The target was a CENP-V/GFA domain-containing protein from Hyphomicrobiales.

Target sequence: MPADHTASCSCGSLRLSFRGEPLRVYACACLECQRATGSAFAYRARFRRDAVTEDQGERRRFRRITENGHWMDNIFCPTCGSLVYMEAEVIPEQLVVSVGCFGEPKFAAPATLFWAKRKHDWYGLHEAIRLVD

Starting antibody Fv, numbered sequentially along each chain: VH: QVQLVQSGAEVKKPGASVKVSCKASGYTIYTYPTNWMRQAPGQGLEWMGWIYLMFEVTTYADKFQGRVTFTLDTSISTAYMELSRLRSDDTAVYYCARDGTIDGRKVRVFAIWGQGTLVTVSS VL: DVVMTQSPLSLPVTLGQPASISCRSSQSLYDRGRGIALHWYLQKPGQSPQLLIYLASNRASGVPDRFSGSGSGTDFTLKISRVEAEDVGVYYCMQSISVRYTFGQGTKLEIK

The two are predicted to dock like this:
């Protein structure tokens, strides 16, 4: 079978499945990404909207305006609060998925960490990962 | 201070290509879209498109699709616009501009412009 | 694309008198969460465009208070209460409701 990836919230009610591999995998250490995830960085995979094979569950949307004035929507489970995916104004044909929601510890590593100046000092990354300040 | 400085004027023959540079200082170039506009002599401003490297997205106005390419070199903080198969009606001043926040307000607007690059296409 | 229509295209004005420039869009420019996505630029002779008004009514830093913007929906106005010699140039409105930006045709302001 083709490799499908299923992202779900903690309680399981919000679920999306994607056919094939992500277009891009990256991380972002900007302070807003840290805030929005409650973590040291956001770990994200972008998929084409038309790659979705399953889409179910109640969800809530929080629109934020990024530093450069573009909107992004954080889409989360109203029951358990998991931020499962995002939509961005500048890439309307793509979804940005929280990789942690796949539950796959061998999911593709990020190629790039954006806003590396804002990463916490206590962690390092594999040397193959490009740091971009 | 935030600044965009463009390459110098160019004279080209029909059928050639031109590559205009736009060097950014005072900010991290990949975190904002860089827009390109042009203005033919005596005419109004025309939006050509933008490049936003953080999202790996490039958008071209329909009129220029297939003839224009935007690139960005983060190591030297420089955006490029290349226009191919030049015609005499491509004679214009070309501008780059930063898209985004002004005075701490998150607005999609061009507050910072390059000085412009005159490209003349003549036989 | 969103069509932006300016009027007048040529505006001769007596020094010290008021001036008014109109801009109309083919669709509403209200953007929930960001405001009214309509901006005004001035291009003085021989210069790059410079931002005058953003979000329909906010003056950019350093812009004299004789400039004001207003409007909502699809109809917008830039006013200059007392035209000075330094105000000569071409005024453009621009919409940013779409990721595909468009400008009005421009209004050339000249001193009579």
């Amino acid at each position: 079978m083709p490799a499908d990836h299923t992202a779900s919230c903690s309680c399981g009610s919000l679920r999306l499945s994607f056919r094939g591999e992500p277009l891009r995998v990256y991380a972002c250490a900007c302070l807003e990404c840290q805030r929005a995830t409650g973590s040291a960085f956001a770990y994200r995979a972008r998929f084409r909207r038309d790659a979705v094979t399953e889409d179910q569950g109640e969800r809530r949307r929080f629109r934020r305006i990024t530093e450069n004035g573009h909107w992004m929507d954080n889409i989360f489970c109203p029951t358990c609060g998991s931020l499962v995916y995002m939509e961005a104004e500048v890439i309307p044909e793509q979804l940005v998925v929280s990789v942690g929601c796949f539950g796959e510890p061998k999911f593709a590593a990020p190629a790039t960490l954006f806003w590396a100046k804002r990463k916490h000092d206590w962690y390092g990354l594999h040397e193959a990962i490009r740091l971009v300040d | 201070q935030v600044q965009l400085v463009q390459s110098g004027a160019e004279v080209k023959k029909p059928g050639a290509s031109v590559k205009v540079s736009c060097k950014a200082s005072g900010y991290t170039i990949y975190t904002y879209p860089t827009n390109w506009m042009r203005q033919a002599p005596g005419q109004g401003l025309e939006w050509m498109g933008w490049i936003y490297l953080m999202f790996e997205v490039t958008t071209y106005a329909d009129k220029f699709q297939g003839r224009v390419t935007f690139t960005l070199d983060t190591s030297i903080s420089t955006a490029y616009m290349e226009l191919s198969r030049l015609r005499s009606d491509d004679t214009a001043v070309y501008y780059c501009a930063r898209d985004g926040t002004i005075d701490g307000r998150k607005v999609r607007v061009f507050a910072i412009w390059g000085q412009g690059t005159l490209v003349t296409v003549s036989s | 694309d969103v069509v932006m229509t300016q009027s007048p295209l040529s505006l001769p004005v007596t020094l010290g008198q008021p001036a008014s420039i109109s801009c109309r869009s083919s669709q509403s420019l209200y953007d929930r969460g960001r405001g009214i996505a309509l901006h005004w630029y001035l291009q003085k002779p021989g210069q790059s465009p410079q931002l005058l008004i953003y979000l329909a009514s906010n003056r950019a830093s350093g812009v004299p208070d004789r400039f004001s913007g207003s409007g909502s929906g699809t109809d917008f106005t830039l006013k200059i209460s007392r035209v000075e010699a330094e105000d000569v140039g071409v005024y453009y409105c621009m919409q940013s409701i779409s990721v595909r930006y468009t400008f009005g045709q421009g209004t050339k302001l000249e001193i009579k």

All structures and binding outcomes here were computed predictions, not measurements.

## Candidate 1: heavy Y30Q

The heavy Y30Q variant was predicted to leave the antibody better able to bind. In CDR-H1, heavy Tyr30 had rested against target Phe114, Val132 and Asp133, hydrogen-bonding to the backbone of the latter two. Glutamine kept only the Val132 contact, so local contacts did not explain the gain. A new salt bridge between heavy Lys106 and target Glu32 may have contributed. This candidate became the incumbent, the design carried forward.

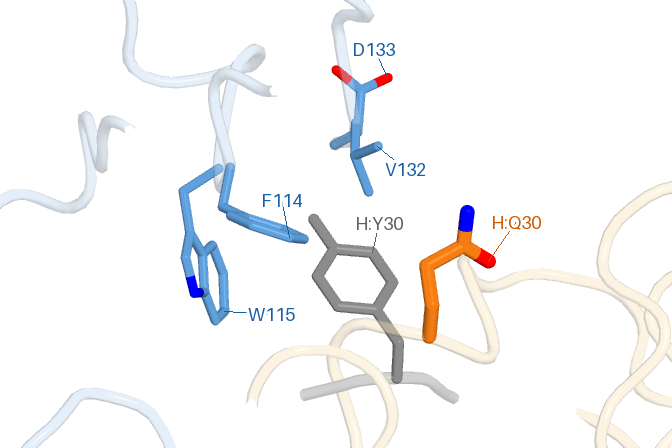
Heavy Y30Q, with the old side chain gray, the new one orange, and target Phe114, Trp115, Val132 and Asp133 blue. Here and below, any dashes link polar atoms that lie close in one sampled model; only those that persist from model to model count as bonds in the text.

## Candidate 2: heavy Q30Y, V107I, V109I

Predicted affinity with heavy Q30Y, V107I and V109I was compromised. Tyrosine recovered its former contacts, while heavy Lys106 lost its bridge to target Glu32. In CDR-H3, heavy 107 still only grazed target Asn68 and Gly69, and heavy 109 still lacked a stable contact. The reversion therefore seemed the likeliest cause, though it was not isolated here. The incumbent stayed.

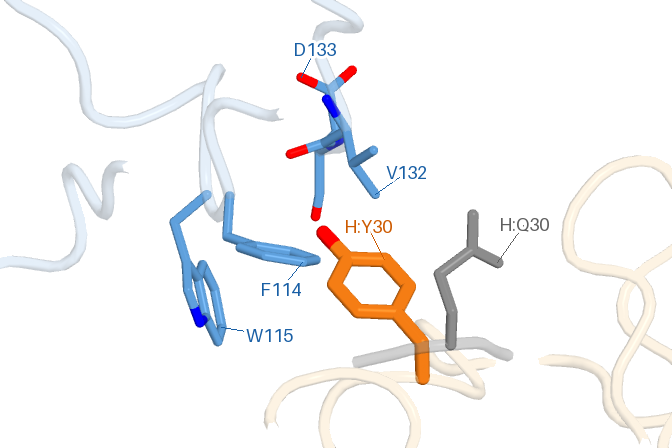
Heavy Q30Y beside target Phe114, Trp115, Val132 and Asp133.

## Candidate 3: heavy P33I, W50M

Adding heavy P33I and W50M was expected to tighten binding. Heavy 33, in CDR-H1, traded a faint contact with target His70 for one with Val90. In CDR-H2, methionine lay against target Val90 as tryptophan had. Nearby, heavy Tyr52 gained packing and a hydrogen bond with target His70. Replacing two rigid residues may have let their neighbours settle differently, and both mutations entered the incumbent.

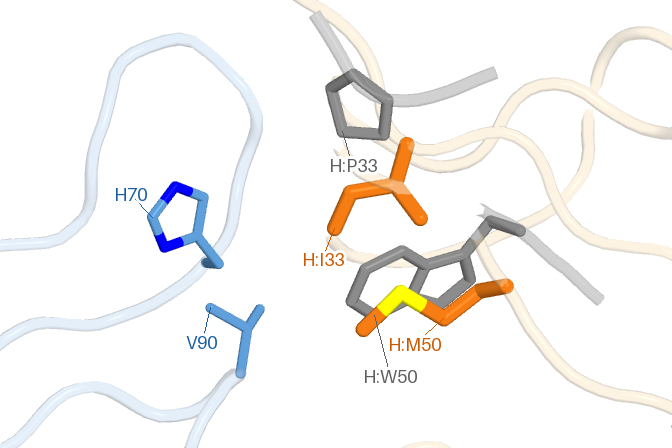
Heavy W50M and P33I with target His70 and Val90.

## Candidate 4: heavy T28S

When heavy T28S went into CDR-H1, predicted affinity fell. Threonine had made no lasting contact in the incumbent, and serine, a methyl group smaller, merely brushed target Asp133. Any cost seemed indirect: heavy Met50 lost its packing against target Val90, as did heavy Phe55 against target Arg46 and Met72. The incumbent was retained.

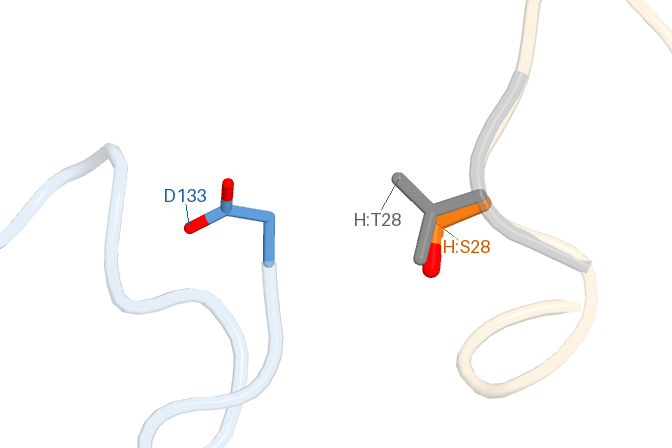
Heavy T28S near target Asp133, with the old binder overlaid on the new pose.

## Candidate 5: heavy V57T, R108K

The variant with heavy V57T and R108K probably bound less strongly, according to the prediction. In CDR-H2, heavy Val57 had touched target Val90 and Ile91, whereas the more polar threonine kept only Ile91. In CDR-H3, lysine preserved arginine's packing against target Gly69 and His70 and its salt bridge to Glu89. A poorer hydrophobic fit was plausible, but neither mutation was tested alone, and neither was kept.

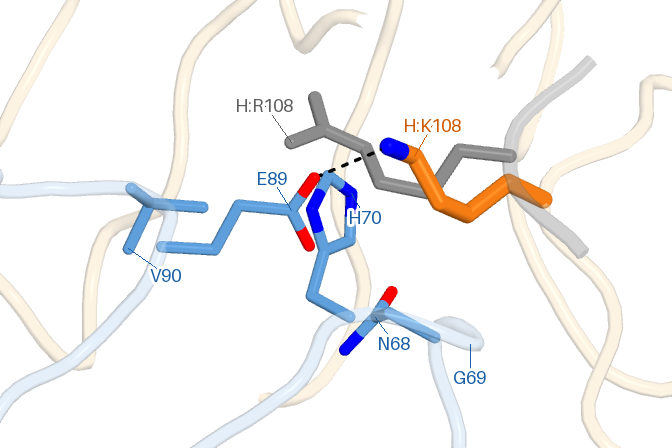
Heavy R108K among target Asn68, Gly69, His70, Glu89 and Val90.

## Candidate 6: light R34Q

The light R34Q variant was predicted to leave the antibody far less able to bind. From CDR-L1, arginine had lain against target Ile65, hydrogen-bonded to the Gly69 backbone and formed a salt bridge with Glu89. Shorter, neutral glutamine only skimmed target Ile65 and Gly69. This site apparently needed arginine's reach and positive charge, which the incumbent retained.

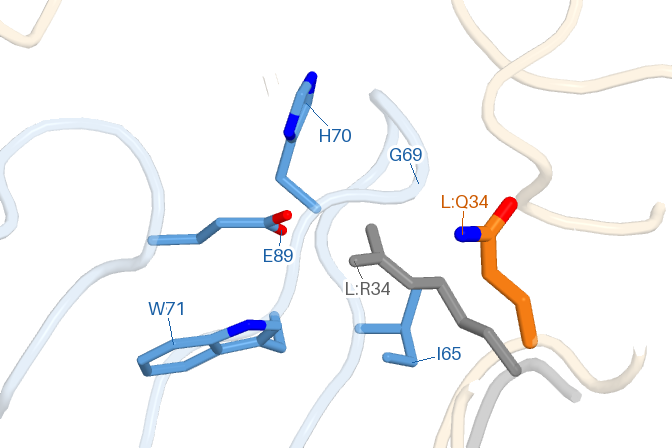
Light R34Q with target Ile65, Gly69, His70, Trp71 and Glu89.

## Candidate 7: heavy M50W, D99L, K106R

Computed affinity with heavy M50W, D99L and K106R was essentially unaltered. Tryptophan kept methionine's contact with target Val90, and leucine in CDR-H3, like aspartate before it, hardly reached the target. Heavy Lys106 had packed against target Ile65; arginine added a hydrogen bond to that residue's backbone, packing against Thr66 and Glu67, and a Glu67 salt bridge. Losses elsewhere, including heavy Tyr52's hold on target His70, may have offset these gains. The incumbent stood.

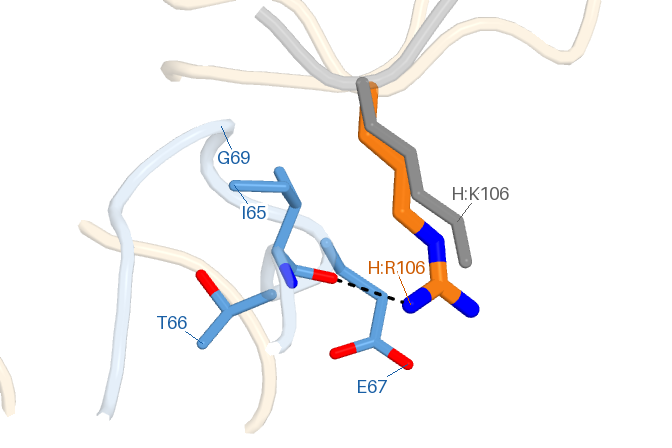
Heavy K106R beside target Ile65, Thr66, Glu67 and Gly69.

## Candidate 8: heavy D99Q

Adding heavy D99Q was expected to make binding tighter. Aspartate had scarcely touched target Asn68, whereas glutamine hydrogen-bonded to its backbone. The longer, neutral amide may have suited this target loop, which also carried acidic Glu67. Contacts shifted elsewhere too, with heavy Thr31 reaching target Phe114, so the new bond need not have been the whole explanation. This became the incumbent.

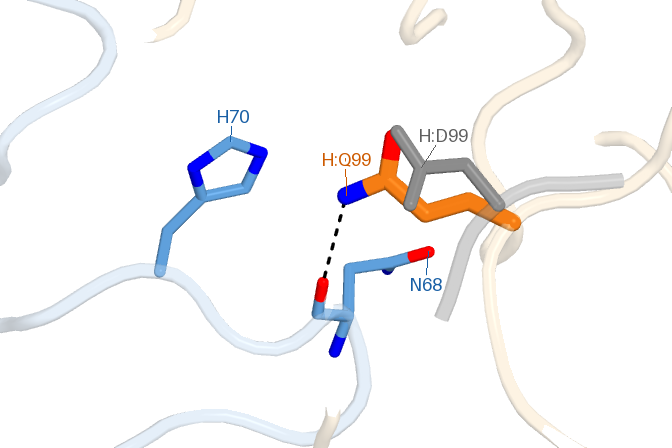
Heavy D99Q near target Asn68 and His70, with the old binder overlaid on the new pose.

## Candidate 9: heavy K106D

When heavy K106D was introduced, modelled affinity dropped. Lysine had stretched along target Glu32, Ile65, Thr66 and Glu67, forming a salt bridge with Glu32. Aspartate retained only the Ile65 contact, and light Arg34 lost its own packing against that target residue. A short, negative side chain presumably fitted poorly near two glutamates. The mutation was discarded.

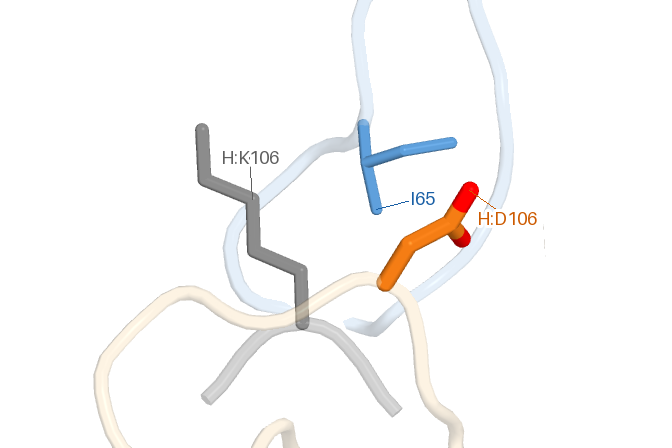
Heavy K106D beside target Ile65, with the old binder overlaid on the new pose.

## Candidate 10: heavy M54I

The heavy M54I variant was predicted to bind less strongly. From CDR-H2, methionine had reached Tyr26, Cys28 and Phe114 on the target's strands, while isoleucine met only Phe114. Heavy Thr31 and Tyr32 also lost packing against target Phe114 and Trp115, respectively. Since both side chains were hydrophobic, shape seemed to matter, with branched isoleucine less adaptable than methionine. The incumbent was unchanged.

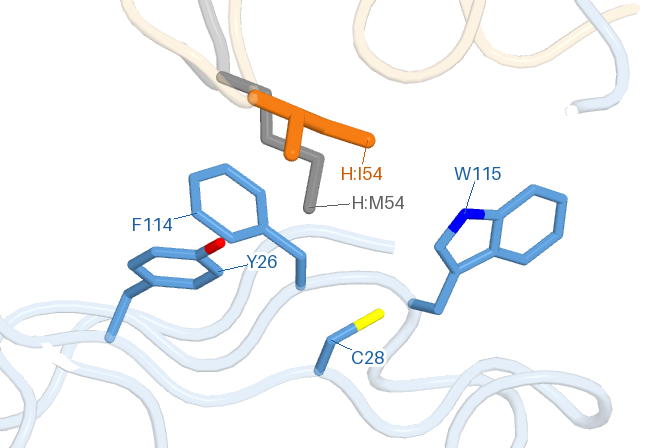
Heavy M54I with target Tyr26, Cys28, Phe114 and Trp115.

## Candidate 11: heavy Q30T, T31L, Y32R

Together, heavy Q30T, T31L and Y32R were predicted to leave the antibody better able to bind. Threonine at heavy 30 added target Phe114 to the existing Val132 contact. Heavy Leu31 preserved a backbone hydrogen bond to target Asn68 and packing against Phe114 and Trp115, and also reached Val132. Heavy Arg32 exchanged tyrosine's contact with target Trp115 for a Glu67 salt bridge. Both fuller hydrophobic coverage and charge pairing could have helped, and all three mutations joined the incumbent.

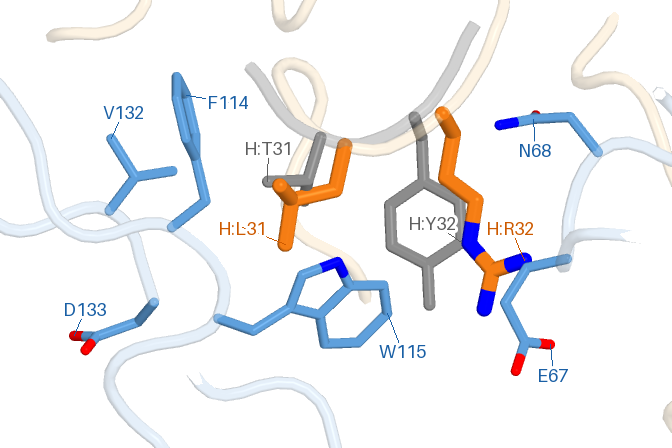
Heavy T31L and Y32R with target Glu67, Asn68, Phe114, Trp115 and Val132.

## Candidate 12: heavy T30F, I33L, M54W

Predicted affinity with heavy T30F, I33L and M54W was reduced. Heavy 30 still met target Phe114 and Val132, and heavy 33 still met target Asn68 and His70. Heavy Trp54 kept methionine's contact with target Phe114, adding Tyr26 and a backbone hydrogen bond to Arg24. However, heavy Leu31 lost target Phe114 and Val132, suggesting that the added aromatic bulk crowded this patch. The incumbent remained.

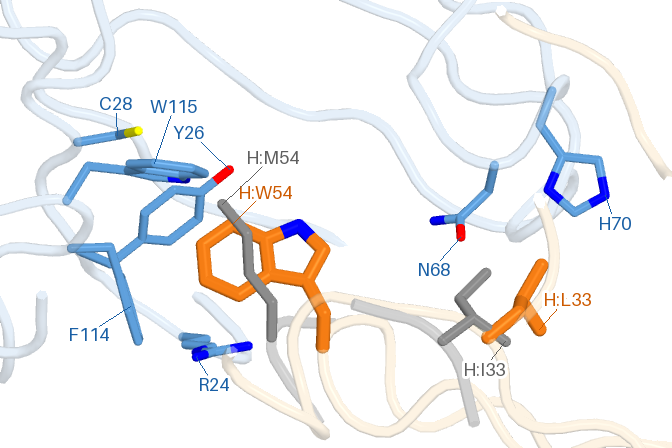
Heavy M54W and I33L with target Arg24, Tyr26, Asn68, His70 and Phe114.

## Candidate 13: heavy T28S, R108N and light S98G

Adding heavy T28S and R108N with light S98G was expected to strengthen binding. Heavy Ser28 loosened threonine's contact with target Asp133. Heavy Asn108 kept target Gly69 but surrendered arginine's His70 contacts and Glu89 salt bridge. In CDR-L3, glycine grazed target His70 and Glu89, where serine had made no stable contact.

The benefit may have arisen elsewhere: heavy Thr101 gained hydrogen bonds with target Glu67, and light Asp31 formed a salt bridge with target Arg63. The trio entered the incumbent, although heavy T28S alone had fared worse in an earlier background.

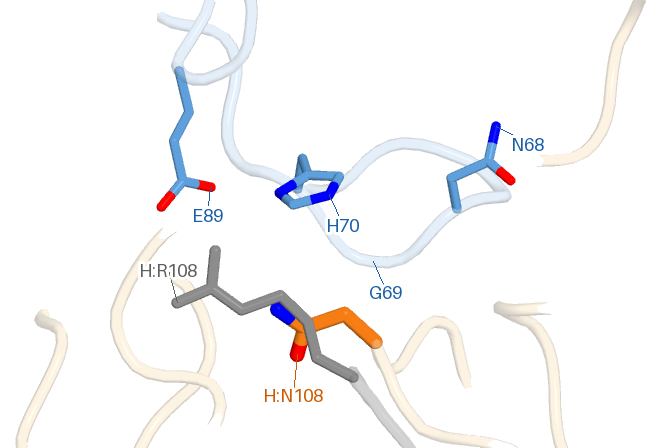
Heavy R108N beside target Asn68, Gly69, His70 and Glu89.

## Candidate 14: heavy Q99L and light G98N

When heavy Q99L and light G98N went in, predicted affinity roughly held. Leucine lost glutamine's hydrogen bonds to target His70 and the Asn68 backbone, while light Asn98 kept only glycine's faint contact with target Glu89. Light Arg32 gained a salt bridge with target Asp73 but approached positively charged Arg61, and heavy Arg32 lost its bridge to target Glu67. These contacts did not readily explain the even result. Neither mutation was adopted.

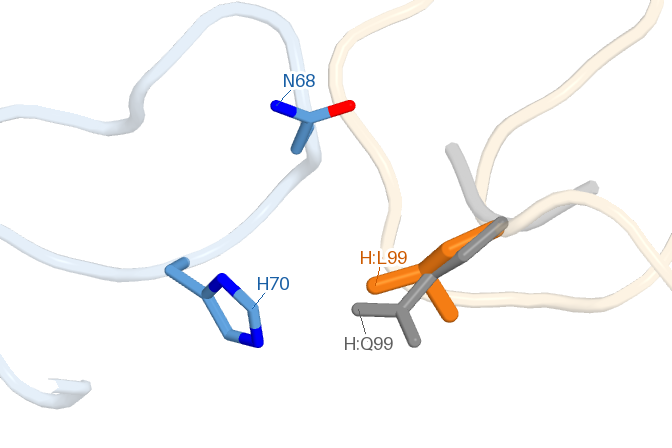
Heavy Q99L near target Asn68 and His70.

## The resulting design

Candidate 13 was the best overall, predicted to bind far better than the start, with a confidently modelled interface. It carried heavy T28S, Y30T, T31L, Y32R, P33I, W50M, D99Q and R108N, plus light S98G.

Its sequence: VH: QVQLVQSGAEVKKPGASVKVSCKASGYSITLRITNWMRQAPGQGLEWMGMIYLMFEVTTYADKFQGRVTFTLDTSISTAYMELSRLRSDDTAVYYCARQGTIDGRKVNVFAIWGQGTLVTVSS VL: DVVMTQSPLSLPVTLGQPASISCRSSQSLYDRGRGIALHWYLQKPGQSPQLLIYLASNRASGVPDRFSGSGSGTDFTLKISRVEAEDVGVYYCMQSIGVRYTFGQGTKLEIK

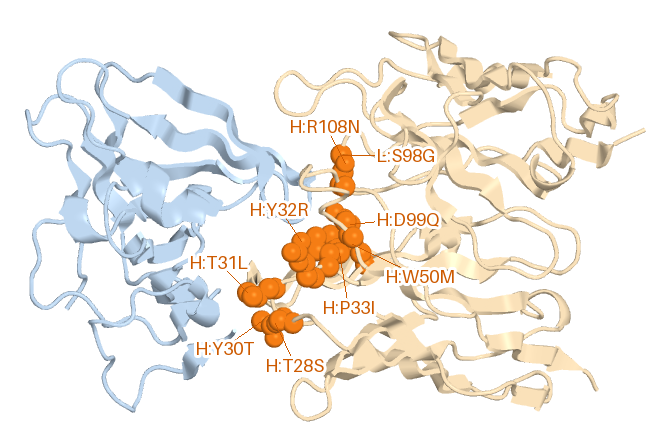
The whole final complex, with the target pale blue, the binder pale orange and side chains differing from the start as orange spheres.

The predictions favored polar and positive partners around target residues 65 to 70. Single mutations supported light Arg34 reaching target Glu89, a long basic side chain at heavy 106, and glutamine over aspartate at heavy 99, although leucine there was tolerated in combinations. Heavy Arg32 and Thr101 engaged target Glu67, while heavy 108 did not always need a charge.

Around target Phe114, Trp115 and Val132, the predictions favored moderate size: flexible methionine at heavy 54 and, as part of a group, heavy Thr30 and Leu31. Heavy Tyr52 and Phe55 covered target Val90, and heavy Glu56 paired with target Arg24 and Arg46, but these were never varied. The changes to avoid were removing light Arg34's long, charged side chain, making heavy 106 acidic, putting isoleucine at heavy 54 and, less certainly, placing bulky aromatics at heavy 30 or 54.